# Side-chain swaps in a minibinder against a DUF3224 protein

The target is a DUF3224 domain-containing protein from Streptomycetaceae: MTQMRIQATFVVDVWDGTDDDQVDGGPVTGRVELTKTYTEGDVKGSATGHMVTTQGPGGAAYVAQERVTGIMGGRTGTFVLEHRATQVPGTDPVTWAGIVPGSGTGELAGVSGEGSLGHGTLDLQVEFATDGAA

The starting binder has 92 residues: MKFDRHKYSEEQMEEGQKRLEEIVEKHKEEFEKQLKDISDTEYDKPVNLLNFDPDDGAYLVEIYNESVEKYESFLIKYNGDSISILVAPPDV

In silico complex, binder last:
Amino acid sequence: MTQMRIQATFVVDVWDGTDDDQVDGGPVTGRVELTKTYTEGDVKGSATGHMVTTQGPGGAAYVAQERVTGIMGGRTGTFVLEHRATQVPGTDPVTWAGIVPGSGTGELAGVSGEGSLGHGTLDLQVEFATDGAA
Amino acid sequence: MKFDRHKYSEEQMEEGQKRLEEIVEKHKEEFEKQLKDISDTEYDKPVNLLNFDPDDGAYLVEIYNESVEKYESFLIKYNGDSISILVAPPDV
């Protein structure tokens, strides 16, 4: 077992959303299909994901899952990252991210971890089932 | 609504920014009231376009919040008659 703090940056390439029917005086809810690129740091690759959102004048929130394909901590494979946030204006978002147990493939088989995601940054404490890549 | 960070050239983003500014100016009282209801901050600086979907009248923007000294993101929806301002989720 090898532990590593994973820090990486990303950009959202495509945000493709569909709103639910609006309720007067209520927030907008909907679903979003995402694509992302992990650009610098300990994750390099791309992701596709799905999320559900609520957006209103008082705040916003989402929950999402995305499959990341590429290299994390020198190990090639895929994993599924679940993540969520709640945003109230004038405060820092409350965020969380975690690797879905059992989702790792290739050199990432058996990977686990959790942390946060936001502001174009992923920050996880990760445990690899195998020693580091050669 | 759909935002694609590669869809618009710099020139098209400038045109989108101008369109956004026209909408905000036309509906200035509504804009200021809604933003004040969302956050109790003074507002005297530009609404910066991050991305937009003109088919849905959707403009993803950032505005500097002087009370917390940070940019905050909002979605401005325009239906041709009125605007609504929604908090945008953080980068995902």

Every structure and outcome here comes from computational prediction, and none from experiment.

The binder's first strand pairs with the target strand running from Asp13 to Gly17. Its fifth strand lies against target Gln55 and Gly56, and its tail reaches target Trp15, Leu34, Met51 and Tyr62. Its helix and fourth strand meet the target loop around Pro89. Each mutant is compared with the parent sequence, meaning the best design so far.

## Lysine 2 to phenylalanine and leucine 86 to phenylalanine

Binder Lys2 rests on target Asp16, and binder Leu86 on target Val28, Gln55 and Gly56. The double mutant is a poorer predicted binder. Phe2 only grazes target Trp15, while Phe86 keeps just target Gly56. Both sites lose packing, so either swap could be responsible.

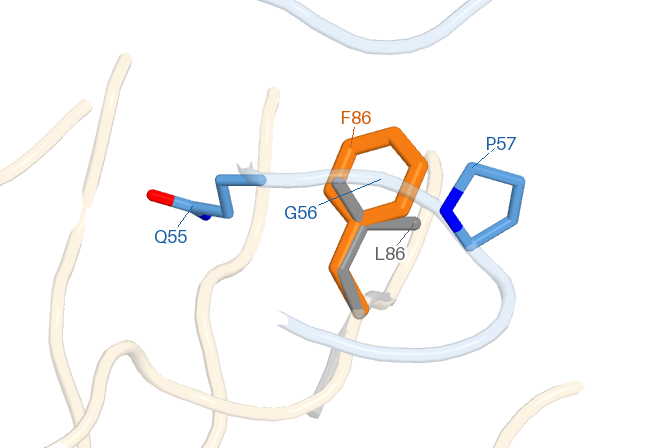
Leucine 86 to phenylalanine near target Gln55, Gly56 and Pro57, with the old binder laid onto the new pose (old side chain gray, new orange, target blue). In every panel, a dashed line is a polar contact in that particular model; the text goes by what most predictions agree on, which may be fewer bonds.

## Phenylalanine 3 to lysine

In the binder's first strand, Phe3 meets target Trp15 through both packing and a backbone hydrogen bond. This swap is predicted to be damaging. Lys3 keeps the bond but loses the packing, suggesting that a flexible, charged chain substitutes poorly for an aromatic ring.

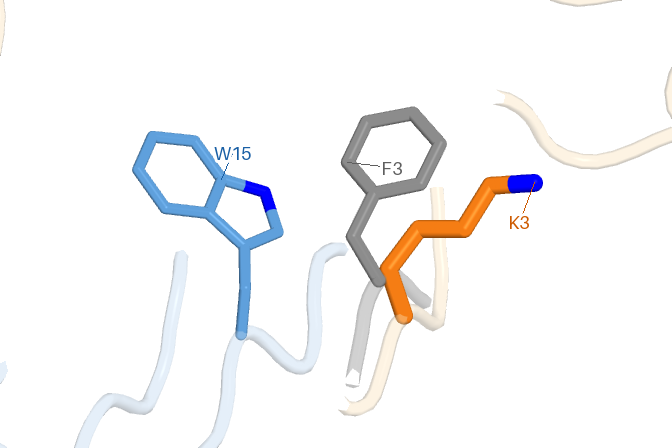
Phenylalanine 3 to lysine beside target Trp15.

## Arginine 5 to asparagine and lysine 77 to asparagine

Binder Arg5 touches target Val11 and forms a salt bridge with target Asp13; binder Lys77 has no steady contact. The mutant is inferior by the score. Asn5 hydrogen-bonds to the target backbone at Val12 and Asp13, while Asn77 stays unengaged. The lost salt bridge and packing are plausible causes, though neither swap is tested alone.

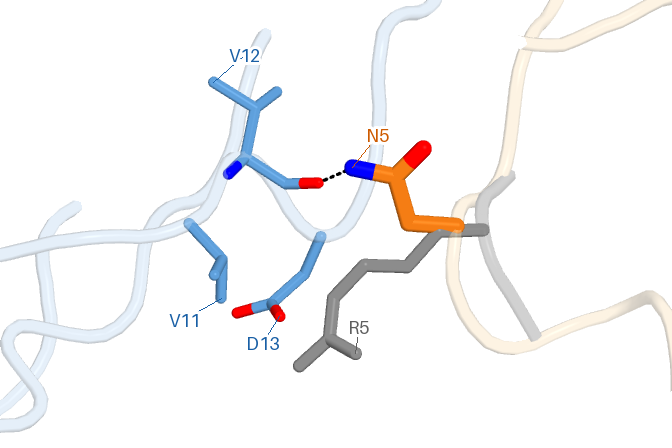
Arginine 5 to asparagine with target Val11, Val12 and Asp13.

## Lysine 2 to phenylalanine and valine 92 to glutamate

Binder Lys2 lies on target Asp16, and the terminal Val92 nestles among target Trp15, Leu34, Met51 and Tyr62. This mutant is a far poorer predicted binder, with no reliable placement on the target. A carboxylate in that hydrophobic patch is probably costly, but Phe2 may contribute.

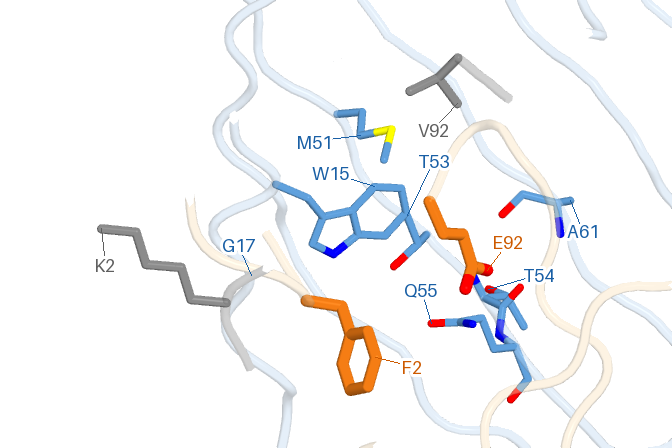
Valine 92 to glutamate and lysine 2 to phenylalanine, laid onto the earlier pose, near target Trp15, Gly17 and Met51.

## Valine 87 to threonine

On the binder's fifth strand, Val87 bonds through its backbone to target Gln55 and Gly56 and touches target Gly59, Ala60, Gln87 and Pro89. The swap is predicted to be tolerated, without gain, and is not kept. Thr87 adds hydrogen bonds to the target backbone at Gly56 and Pro57, which may merely repay the cost of stripping water from its hydroxyl.

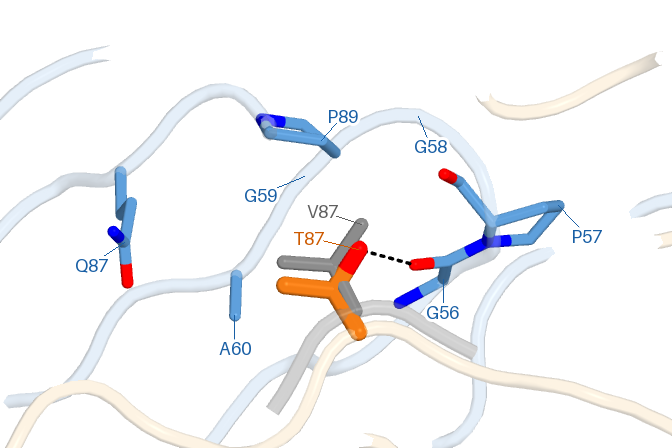
Valine 87 to threonine against target Gly56 through Ala60.

## Phenylalanine 3 to valine

The ring of binder Phe3 lies against target Trp15. With valine, the design is inferior by the score. As with lysine, only the backbone bond survives. Hydrophobicity alone seems insufficient, probably because valine is too short to reach the indole.

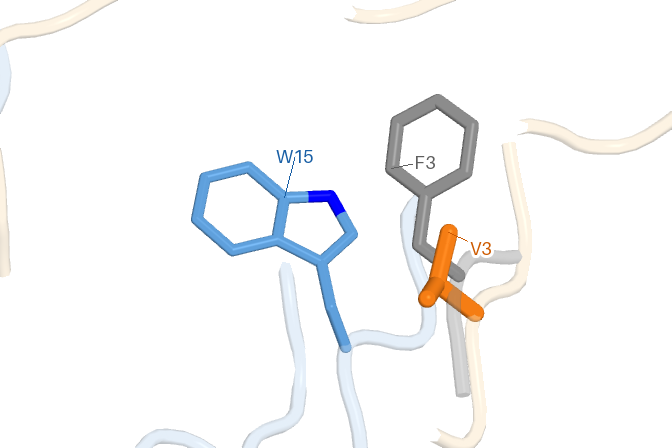
Phenylalanine 3 to valine beside target Trp15.

## Proline 90 to serine

In the binder's tail, Pro90 contacts target Ala85, Gln87 and Pro93. The mutant is a better predicted binder and becomes the parent sequence. Ser90 has no steady partner. Elsewhere, binder Lys2 gains a salt bridge to target Asp16 while binder Lys70 loses one to target Asp92. The contacts do not readily explain the gain; perhaps a more flexible tail settles better.

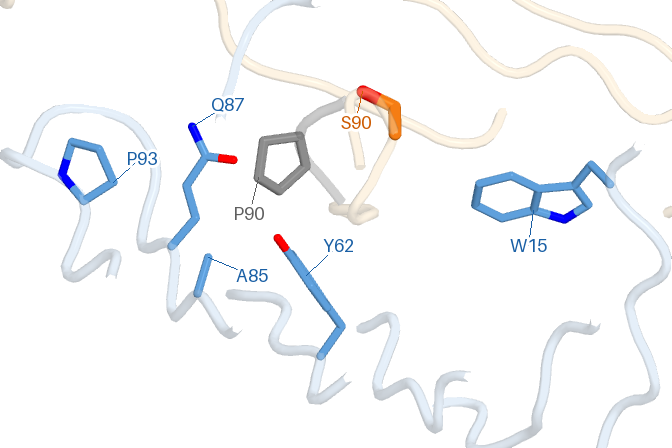
Proline 90 to serine near target Ala85, Gln87 and Pro93.

## Serine 39 to asparagine

Binder Ser39, in a loop, touches target Pro89. The swap is predicted to be damaging. Asn39 preserves that contact, so there is no obvious local cause, although distant contacts shift and binder Lys2 loses its new salt bridge.

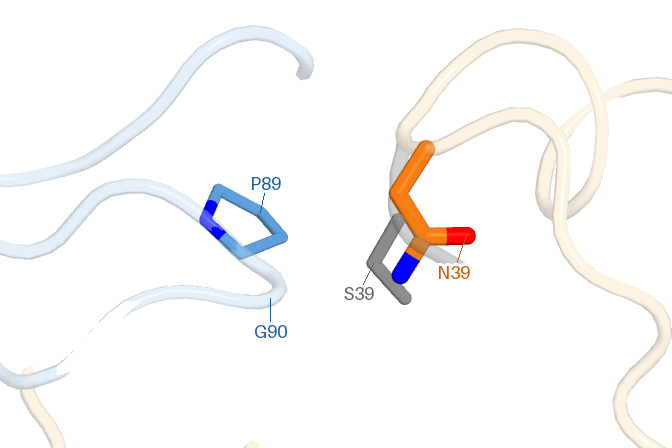
Serine 39 to asparagine beside target Pro89 and Gly90.

## Methionine 1 to proline and valine 87 to threonine

Binder Met1 touches target Trp15 and pairs with the backbone of target Gly17; binder Val87 sits against target Gly58 through Ala60 and Pro89. Together the swaps are predicted to be advantageous, and both are carried forward. Pro1 keeps the backbone pairing, Thr87 again bonds to target Gly56 and Pro57, and binder Phe3 recovers packing on target Trp15 that was lost when Ser90 arrived. Threonine alone was neutral earlier, so the gain may reflect Pro1, the combination or the Ser90 background.

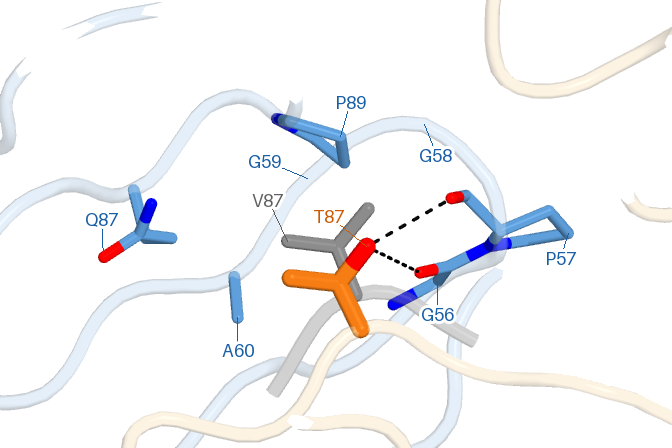
Valine 87 to threonine with target Gly56 through Ala60, Gln87 and Pro89.

## Glutamate 72 to threonine and phenylalanine 74 to leucine

Both residues project from the binder's fourth strand onto target Pro89, and Glu72 also hydrogen-bonds to the backbone of target Gly90. By the score, the mutant is far inferior. Neither replacement holds a steady contact, and binder Thr87 loses its backbone pairing with target Gly56. The shorter side chains probably cannot support the target loop, though their separate effects are unknown.

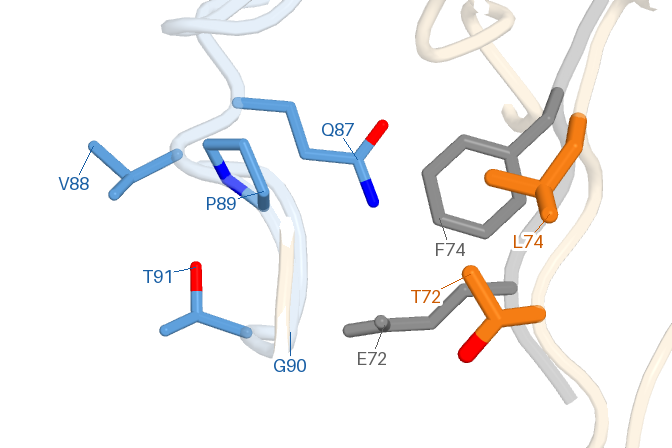
Glutamate 72 to threonine and phenylalanine 74 to leucine facing target Gln87 through Thr91.

## Serine 39 to asparagine, revisited

In the current parent sequence, binder Ser39 has no steady target contact. This time the swap is predicted to be neutral, and serine stays. Asn39 only brushes target Pro89 and Gly90. A swap's effect can evidently depend on the surrounding sequence.

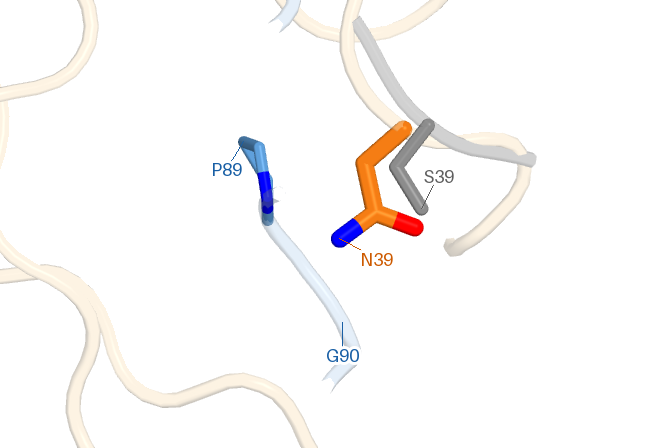
Serine 39 to asparagine near target Pro89 and Gly90.

## Asparagine 65 to leucine

Binder Asn65, on the third strand, scarcely reaches target Gly90. The mutant is level with the parent sequence by the score and is set aside. Leu65 is equally peripheral, which probably explains the indifference, despite a few polar contacts gained elsewhere.

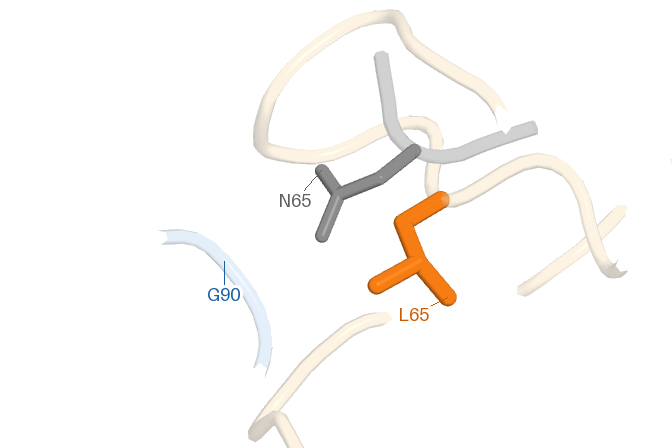
Asparagine 65 to leucine near target Gly90.

## Alanine 88 to isoleucine

At the start of the binder's tail, Ala88 makes only glancing contact with target Gln55. The mutant is superior by the score and becomes the parent sequence. Ile88 reaches target Trp15, and its larger hydrophobic side chain probably covers more of the indole without disturbing other contacts.

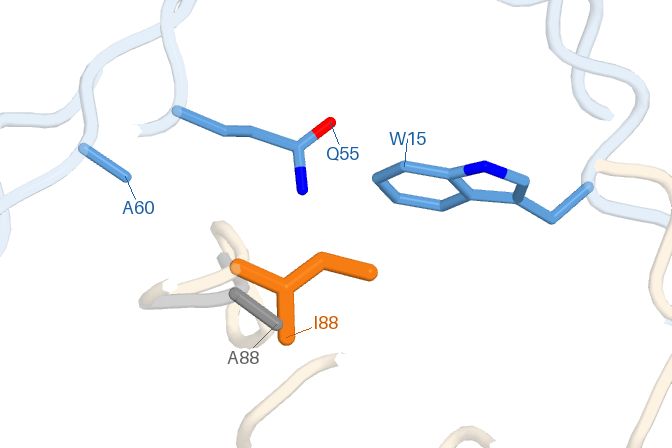
Alanine 88 to isoleucine among target Trp15, Gln55 and Ala60.

## Lysine 2 to histidine

Binder Lys2 rests against target Asp16. Histidine is predicted to be tolerated but no better, so lysine remains. His2 makes the same contact, suggesting that a full positive charge is unnecessary here.

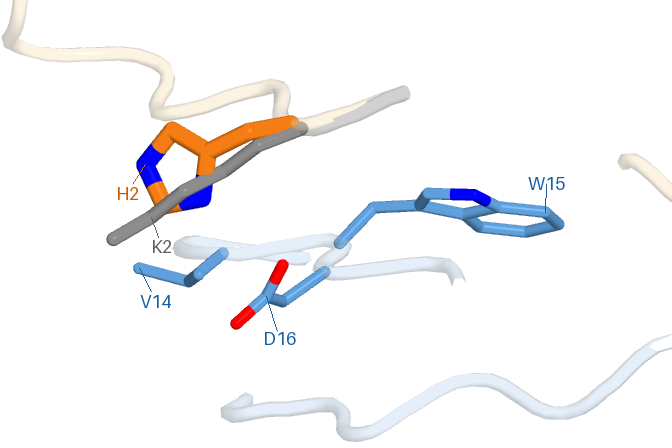
Lysine 2 to histidine alongside target Val14, Trp15 and Asp16.

## Serine 90 to proline

Binder Ser90 just skims target Gln87. Restoring proline gives a poorer predicted binder. Pro90 again contacts target Ala85, Gln87 and Pro93, but binder Ile88 leaves target Trp15. Since serine was also preferred before Ile88 was present, proline's rigid backbone may hinder the tail more generally.

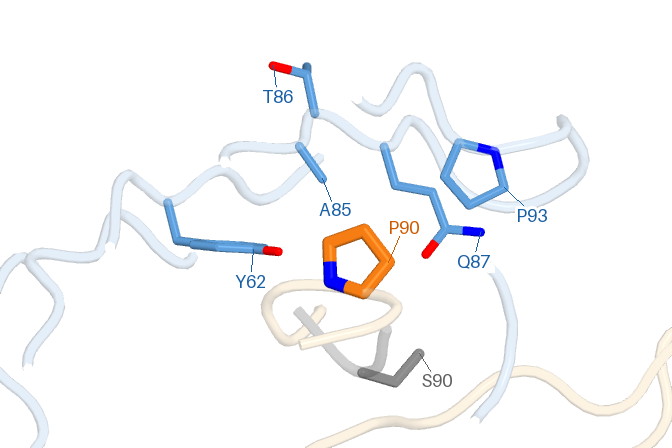
Serine 90 to proline near target Ala85, Gln87 and Pro93.

## Threonine 87 to tyrosine

Binder Thr87 hydrogen-bonds to target Gln55, Gly56 and Pro57 and fits against target Gly59, Ala60, Gln87 and Pro89. The swap is predicted to be severely damaging. Tyr87 contacts only target Gln87 and Pro89, and binder Glu72, Phe74 and Ile88 all lose packing. The ring is probably too bulky for a space that accepts valine or threonine.

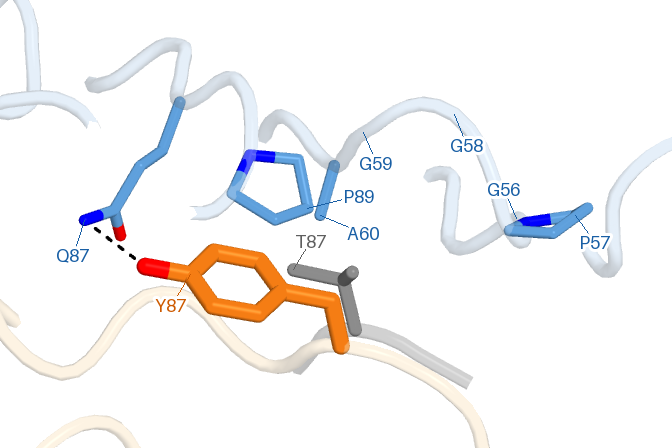
Threonine 87 to tyrosine with target Gly56 through Ala60, Gln87 and Pro89.

## The best design and what this target wants

The best design carries Pro1, Thr87, Ile88 and Ser90. It is a far better predicted binder than the start, with a confidently modelled interface.

Its sequence is: PKFDRHKYSEEQMEEGQKRLEEIVEKHKEEFEKQLKDISDTEYDKPVNLLNFDPDDGAYLVEIYNESVEKYESFLIKYNGDSISILTIPSDV

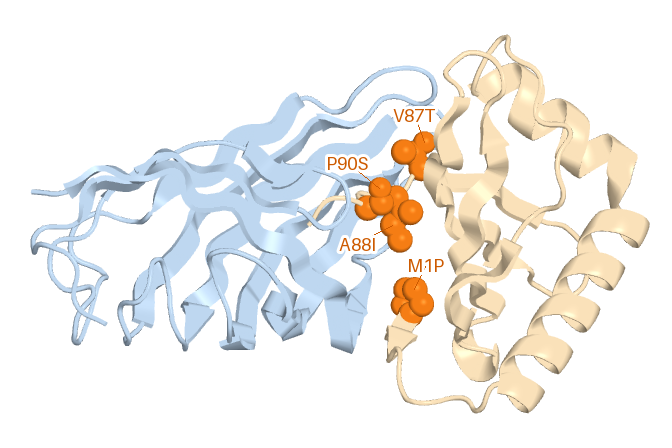
The final complex, with the target pale blue, the binder pale orange and the changed side chains as orange spheres.

The predictions favor surrounding target Trp15 with nonpolar binder side chains: an aromatic ring at position 3, isoleucine at 88, and the existing Pro89 and Val92. Binder position 87 suits a small, branched residue, with threonine able to bond to the target backbone. Binder position 90 does better with serine than proline, even though proline touches more.

Evidence from paired swaps also favors keeping binder Arg5 opposite target Asp13, binder Leu86 against target Val28, and the long Glu72 and aromatic Phe74 against target Pro89. Binder positions 39 and 65 offer no gain with the swaps tried.

The predictions argue against lysine or valine at binder position 3, bulk at 87, proline at 90, shortening 72 and 74 together and, probably, a charged side chain at 92.